The target is an HTH gntR-type domain-containing protein from Actinomycetes.

Target sequence: MEFNPTRPKWAQIAEDIRRRIESGEYPPNHLISEVKMEQEYNVARNTVRKVTAALRKDGLIVTTPGMGSFVAARET

Starting antibody Fv, with heavy (HC) and light (LC) chains each numbered sequentially: VH: QVQLVQSGAEVKKPGASVKVSCKASGYTSTKYQIHWVRQAPGQGLEWMGYIYRGSGYSKYNEKFKGKATMTSDTSASTAYMELSSLRSDDTAVYYCARSGVIAGAMKYWGQGTTVTVSS VL: DIVMTQSPSTLSASVGDRVTITCKASQSVNNGLAWYQQKPGKAPKLLISDKDKLASGVPSRFSGSGSGTEFTLTISSLQPDDFATYFCQQYSYSGYTFGQGTKLEIK

Predicted starting complex, target first:
Amino acid sequence: MEFNPTRPKWAQIAEDIRRRIESGEYPPNHLISEVKMEQEYNVARNTVRKVTAALRKDGLIVTTPGMGSFVAARET
Amino acid sequence: QVQLVQSGAEVKKPGASVKVSCKASGYTSTKYQIHWVRQAPGQGLEWMGYIYRGSGYSKYNEKFKGKATMTSDTSASTAYMELSSLRSDDTAVYYCARSGVIAGAMKYWGQGTTVTVSS
Amino acid sequence: DIVMTQSPSTLSASVGDRVTITCKASQSVNNGLAWYQQKPGKAPKLLISDKDKLASGVPSRFSGSGSGTEFTLTISSLQPDDFATYFCQQYSYSGYTFGQGTKLEIK
Repeated sequence: MEFNPTRPKWAQIAEDIRRRIESGEYPPNHLISEVKMEQEYNVARNTVRKVTAALRKDGLIVTTPGMGSFVAARET
Repeated sequence: QVQLVQSGAEVKKPGASVKVSCKASGYTSTKYQIHWVRQAPGQGLEWMGYIYRGSGYSKYNEKFKGKATMTSDTSASTAYMELSSLRSDDTAVYYCARSGVIAGAMKYWGQGTTVTVSS
Repeated sequence: DIVMTQSPSTLSASVGDRVTITCKASQSVNNGLAWYQQKPGKAPKLLISDKDKLASGVPSRFSGSGSGTEFTLTISSLQPDDFATYFCQQYSYSGYTFGQGTKLEIK
């Protein structure tokens, strides 16, 4: 992924992950792996944690301590 | 009971701006998408964009970038949409609506706000 | 983005008729399709979500079906309260696109 240097990397990654969740590429219960994000986007751990924090705040992922972060169930 | 209540009708001159509000009640979560939908007189429904009130993240229909600005006030459980540089063809009913947390059908709708732009 | 095209634009029918309204997408959508009813001066009302899921409080005479690029709304026995405008909407890809609407009129 090529980053726009005028915007934070974490925000651009979050947009890409939101797009994948909304399209169903990442279905409900899909594991959101911090390690895979670091590798795929070539960014540091603290950047990935900003991404997951934003996604969690809006309810797109649910984090269970010791289990990981997973795409939320779709609900109306 | 979930309710979306919008601000009242507006009459504006070309070149002015208008800010429409959408106050949510009956739920406390900021996780749901709040959409804005336009309906010009005698025409169909047109999606303008959505906002998450929690993070402030928004997504716009490209057609409305630069025309519409969506914001929120979490403490008041209110979403806003501002239209700038109004033209007569901005005359329409503007709805807010709530879908699910992740893309979904719009189950709850505001009553609509009529914006009339006349010279 | 995805263009949603409804047919017919206007439909005349009598109470008791079975009516079908069609919505075609410019590319395949998954299950992300909804149907709405709108009466003059009122906000749209959700009828069907996820192509075939009846919304709470909606009469069972309404049903949705379809797949791929073609979807239908069916009213099995038309009632007086059903004369309105109907919209389809996709929410699978790149925004949230509505069809242009189908006006259902009393014959």

All structures and binding effects described here are predicted by computation rather than measured.

Problem: The first design applies HC Y32S/S99A to the starting antibody. HC Tyr32, in CDR-H1, hydrogen-bonds to target Glu75, while HC Ser99, in CDR-H3, has no lasting contact. What do smaller side chains do here?

Solution: Predicted binding is greatly reduced, and the start remains the incumbent. No reliable pose emerges, but serine is probably too short to reach the target's tail from HC position 32.

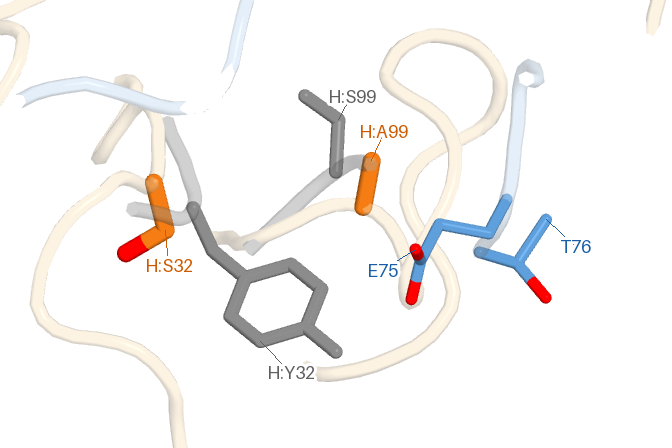
HC Y32S/S99A overlaid on the incumbent's pose near target Glu75 and Thr76, with old side chains gray, new ones orange and target residues blue. These views use one predicted model apiece and draw its polar contacts as dashes; the description keeps to bonds found in a majority of the models.

Problem: HC Val101, in CDR-H3, rests against target Gly59 and Glu75, and LC Tyr93, in CDR-L3, against target Ser23. How does HC V101F with LC Y93H fare?

Solution: The design is inferior by the score. Its placement is uncertain; phenylalanine may crowd the valine's site, or histidine may cover target Ser23 less well.

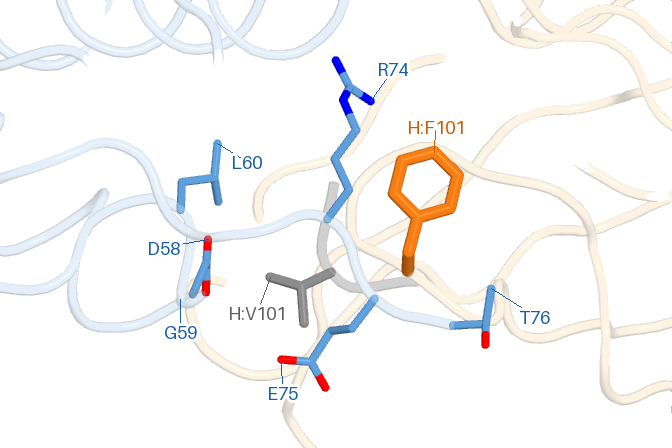
HC V101F overlaid on the incumbent's pose near target Gly59, Leu60 and Glu75.

Problem: HC Tyr52, in CDR-H2, lies against target Asp58. In CDR-H3, HC Arg98 grazes target Thr76, and HC Gly100 grazes target Glu75 and Thr76. What follows from HC Y52H/R98Y/G100A?

Solution: These edits are predicted to impair binding. Without a dependable pose, poorer packing by the smaller ring cannot be distinguished from a reshaped CDR-H3.

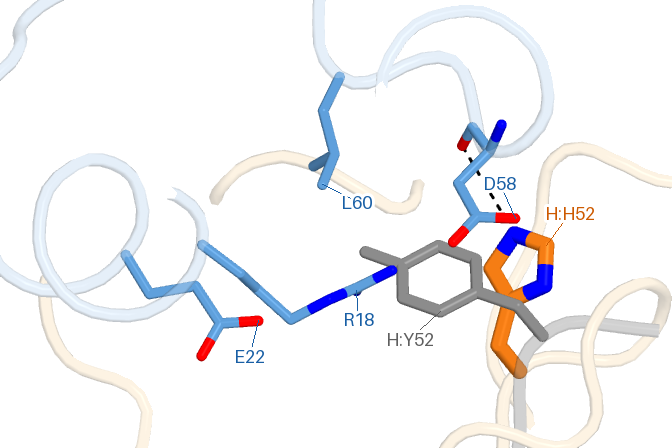
HC Y52H with target Arg18, Glu22, Asp58 and Leu60.

Problem: HC G54M/A103F enlarges two small residues. HC Gly54, in CDR-H2, skims target Lys57 and Asp58, and HC Ala103, in CDR-H3, skims target Glu22 and Arg74. What does the added bulk do?

Solution: It is predicted to be strongly deleterious. The complex cannot be modelled confidently, and large hydrophobic groups plausibly fit poorly among these charged neighbours.

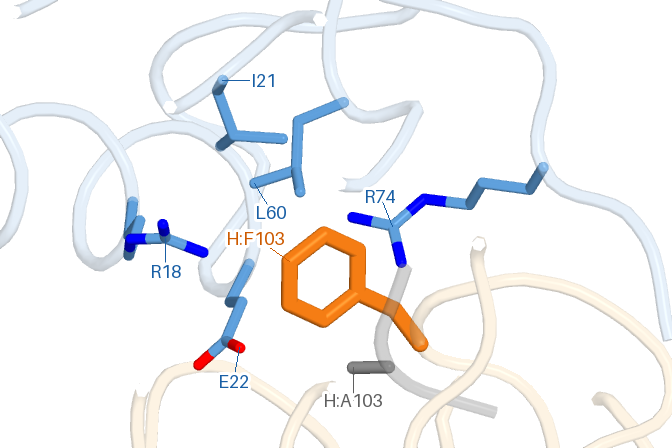
HC A103F overlaid on the incumbent's pose near target Ile21, Glu22 and Arg74.

Problem: HC Y32R/G54S replaces the tyrosine bonded to target Glu75 and the glycine beside target Lys57 and Asp58. How does it compare with the incumbent?

Solution: Predicted binding is improved, and this design becomes the incumbent. HC Arg32 forms a salt bridge with target Glu75, and HC Ser54 hydrogen-bonds to target Asp58. HC Lys31 and HC Ser55 now meet target Lys57, and HC Arg98 bonds to the backbone of target Thr76. A long cation and a small hydroxyl both suit acidic partners, so either edit could be responsible.

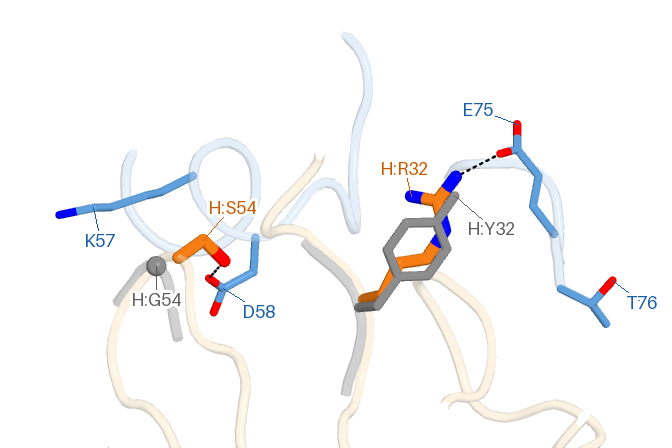
HC Y32R/G54S with target Lys57, Asp58, Glu75 and Thr76.

Problem: HC Lys31, in CDR-H1, lies along target Lys57, Asp58 and Gly59. LC Asn30, in CDR-L1, brushes target Ser23, and LC Ser92, in CDR-L3, brushes target Glu22 and Ser23. What comes of HC K31R with LC N30K/S92R?

Solution: Predicted binding is essentially unchanged, so the incumbent stays. HC Arg31 bonds to the backbone of target Lys57 and LC Arg92 to that of target Ser23, while LC Lys30 finds no steady partner. HC Val101 loses a backbone hydrogen bond with target Glu75, and gains and losses may cancel.

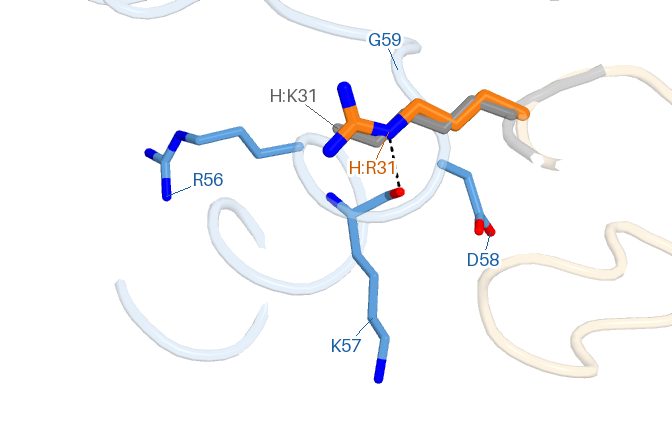
HC K31R with target Arg56 through Gly59.

Problem: HC Lys31 still lies along target Lys57 to Gly59. HC Tyr57, in CDR-H2, covers target Glu15 and Arg18, and HC Ala105, in CDR-H3, just reaches target Thr76. What is the effect of HC K31A/Y57E/A105Q?

Solution: The combination is predicted to diminish binding sharply. No trustworthy pose results. Lost packing at HC positions 31 and 57 is a likely cost, and target Glu15 may repel the new glutamate.

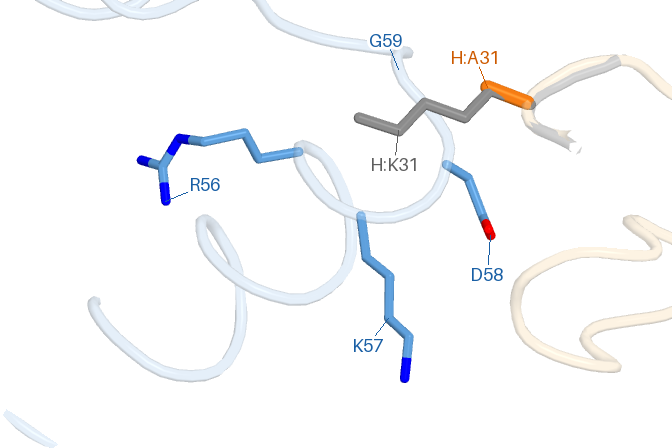
HC K31A overlaid on the incumbent's pose near target Arg56 through Gly59.

Problem: HC K31H/S54K alters the same lysine and the serine bonded to target Asp58. It comes with LC S94D, at a CDR-L3 position lacking stable contact. Which way does the prediction move?

Solution: This design is far inferior by the score and has no well-defined pose. Although lysine complements aspartate in charge, it may be too long for HC position 54. The other edits could also be at fault.

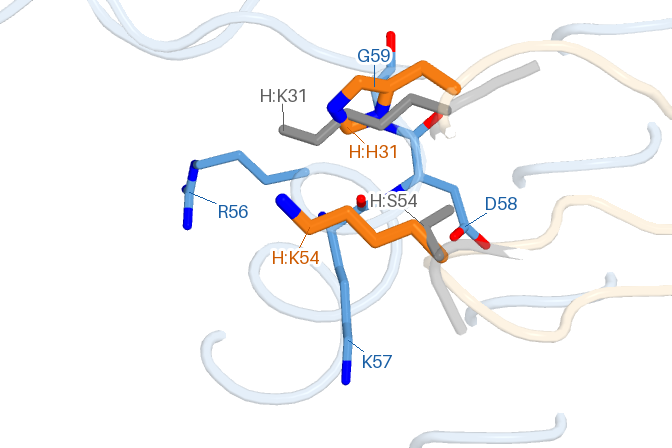
HC K31H/S54K overlaid on the incumbent's pose near target Arg56 through Gly59.

Problem: LC Asn30 only brushes target Ser23, and LC Gly95, in CDR-L3, makes no regular contact. What does LC N30K/G95P do?

Solution: The pair is predicted to be beneficial and is carried forward. LC Lys30 merely grazes target Ser23 and Glu25, and LC Pro95 has no steady partner, so their own contacts explain little. However, LC Tyr96 gains a hydrogen bond to target Glu22 as HC Gln33 loses one, and HC Val101 loses its backbone bond with target Glu75. Proline may stiffen CDR-L3 in a useful shape, and lysine may suit the acidic surroundings.

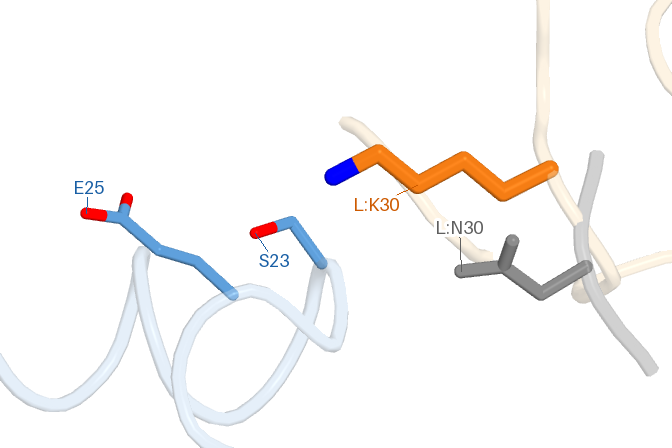
LC N30K with target Ser23 and Glu25.

Problem: HC Ser55, in CDR-H2, touches target Lys57 and hydrogen-bonds to target Asp58. HC Ile102, in CDR-H3, nestles against target Ile21, Glu22 and Arg74. How does HC S55D/I102L perform?

Solution: Predicted binding is reduced by a wide margin, with no convincing pose. The new aspartate probably repels target Asp58, and leucine, though the same size as isoleucine, branches differently and may fit less well.

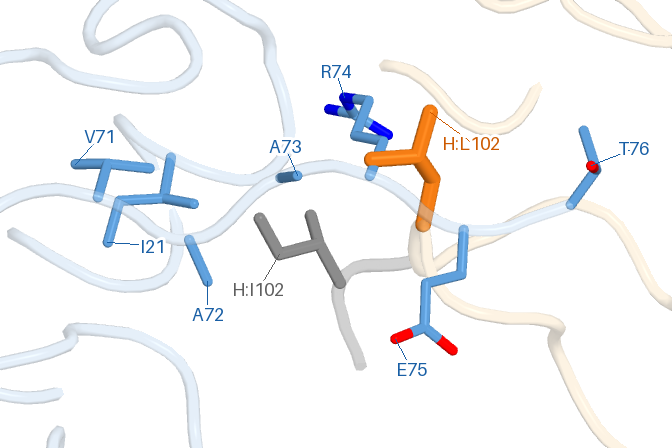
HC I102L overlaid on the incumbent's pose near target Ile21, Ala72 and Arg74.

Problem: HC Lys31 contacts target Lys57 to Gly59, HC Arg32 pairs with target Glu75, and HC Gly100 lightly touches that glutamate. What happens with HC K31R/R32Y/G100S?

Solution: The edits are predicted to be deleterious. HC Arg31 bonds to the backbone of target Lys57 and HC Ser100 meets target Glu75, but HC Tyr32 has no lasting contact. HC Ile102 shifts from target Glu22 toward Ala72, and HC Ala103 loses its backbone bond to target Arg74. A looser hold on the target's tail is a plausible cause.

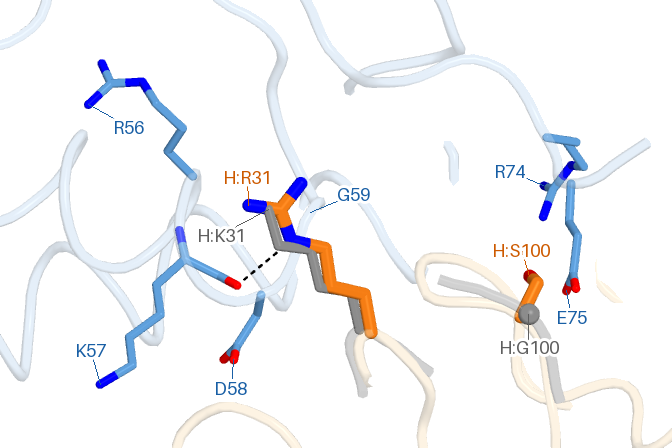
HC K31R/G100S with target Lys57, Asp58, Arg74 and Glu75.

Problem: In CDR-H2, HC Tyr52 leans on target Asp58 and HC Lys59 forms a salt bridge with target Glu22. LC Lys30 skims target Ser23 and Glu25. Where does HC Y52K/K59Y with LC K30L rank?

Solution: It is markedly inferior by the score. No pose is reliable, but giving up both aromatic packing and a charge partner for target Glu22 is probably costly.

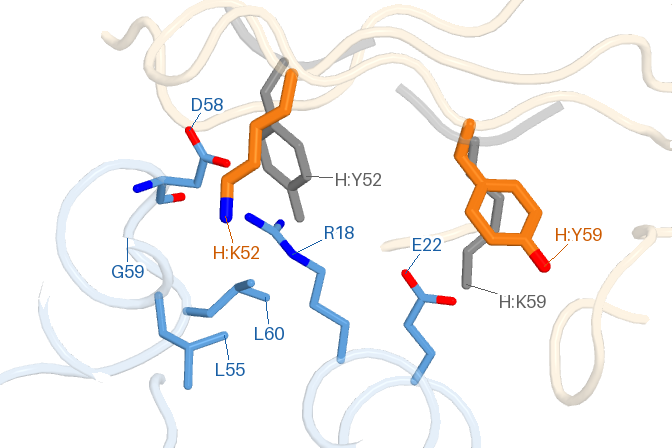
HC Y52K/K59Y overlaid on the incumbent's pose near target Arg18, Glu22 and Asp58.

Problem: Neither HC Ser99 nor LC Lys51, in CDR-L2, steadily touches the target, and LC Ser92 only grazes target Glu22 and Ser23. What results from HC S99A with LC K51S/S92R?

Solution: These edits are predicted to boost binding, and all join the incumbent. LC Arg92 presses on target Ser23, despite the like charge of target Arg74 nearby, and LC Lys30 bonds to that serine's backbone. HC Arg32 trades its salt bridge for contact with target Thr76, which HC Lys107 releases. Better coverage of target Ser23 may help, though HC Ala99 and LC Ser51, still out of contact, could act indirectly. Tolerance of HC S99A here suggests that HC Y32S hurt the first design.

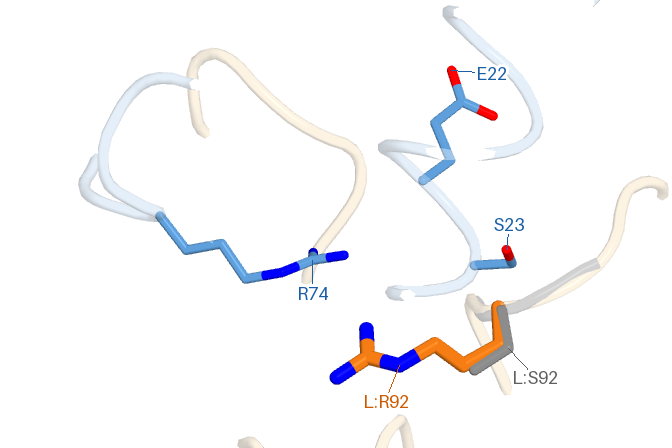
LC S92R with target Glu22, Ser23 and Arg74.

Problem: LC Arg92 and LC Tyr93 both rest on target Ser23, with the arginine close to target Arg74. How does LC R92Y/Y93F, which removes that like-charge pairing, compare?

Solution: It is predicted to impair binding severely. LC Tyr92 keeps contact with target Ser23, but LC Phe93 does not, and LC Lys30 loses its hydrogen bond. HC Arg32 returns from target Thr76 to Glu75. The weakened contact around the serine apparently outweighs any relief of repulsion.

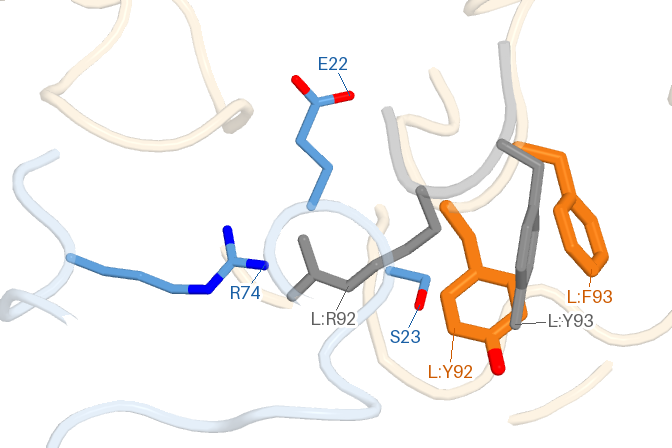
LC R92Y/Y93F with target Glu22, Ser23 and Arg74.

Problem: HC Ser54 bonds to target Asp58, and HC Ile102 sits against target Ile21, Glu22 and Arg74. What does trimming both, with HC S54G/I102V, do?

Solution: Predicted binding is much reduced. HC Gly54 lacks the hydrogen bond, HC Val102 no longer reaches target Arg74, and HC Ser55 leaves target Lys57. These losses likely dominate, even though HC Arg32 regains its salt bridge with target Glu75.

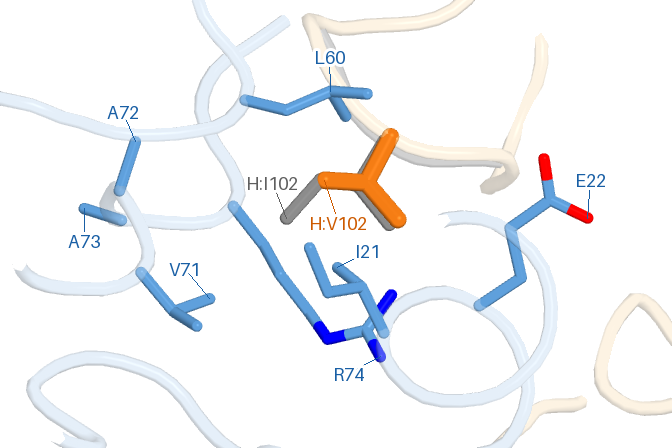
HC I102V with target Ile21, Glu22 and Arg74.

The best design overall carries HC Y32R/G54S/S99A and LC N30K/K51S/S92R/G95P. It is far superior to the start by the score, and its interface is modelled with confidence.

Final sequence: VH: QVQLVQSGAEVKKPGASVKVSCKASGYTSTKRQIHWVRQAPGQGLEWMGYIYRSSGYSKYNEKFKGKATMTSDTSASTAYMELSSLRSDDTAVYYCARAGVIAGAMKYWGQGTTVTVSS VL: DIVMTQSPSTLSASVGDRVTITCKASQSVKNGLAWYQQKPGKAPKLLISDSDKLASGVPSRFSGSGSGTEFTLTISSLQPDDFATYFCQQYRYSPYTFGQGTKLEIK

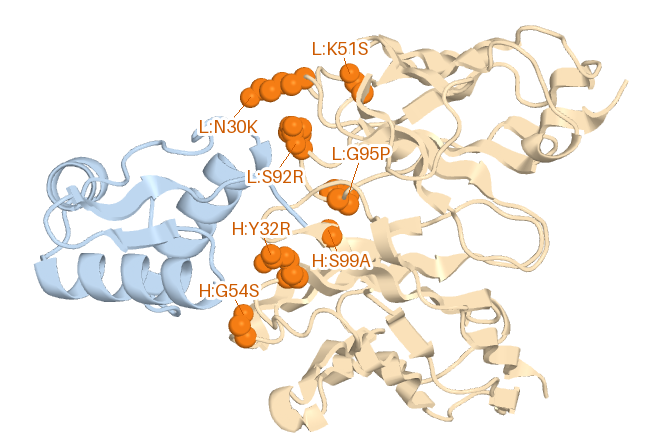
The final complex, with the target pale blue, the binder pale orange and side chains that differ from the start as orange spheres.

Because edits always come in groups, preferences at single positions are inferences. Around target Lys57 and Asp58, the predictions favor small hydrogen-bond donors, HC Ser54 and HC Ser55, flanked by packing from HC Lys31 and HC Tyr52. At target Glu22 they favor a cation and tyrosine hydroxyls, supplied by HC Lys59, HC Tyr50 and LC Tyr96, while the ring of HC Tyr57 covers target Glu15 and Arg18.

In CDR-H3, they favor closely fitted aliphatic residues: HC Val101 on target Gly59 and Leu60, HC Ile102 on target Ile21, Glu22 and Arg74, and a small HC Ala103 beside it. At the edges they favor long or polar side chains, with HC Arg32 reaching the target's tail and LC Lys30, LC Arg92 and LC Tyr93 surrounding target Ser23, perhaps helped by a rigid LC Pro95.

The predictions argue against bulk at HC positions 54, 101 and 103, acids at HC positions 55 and 57, and even conservative replacement of HC Ile102 or LC Tyr93. They do not favor keeping the salt bridge to target Glu75 at the expense of these other contacts.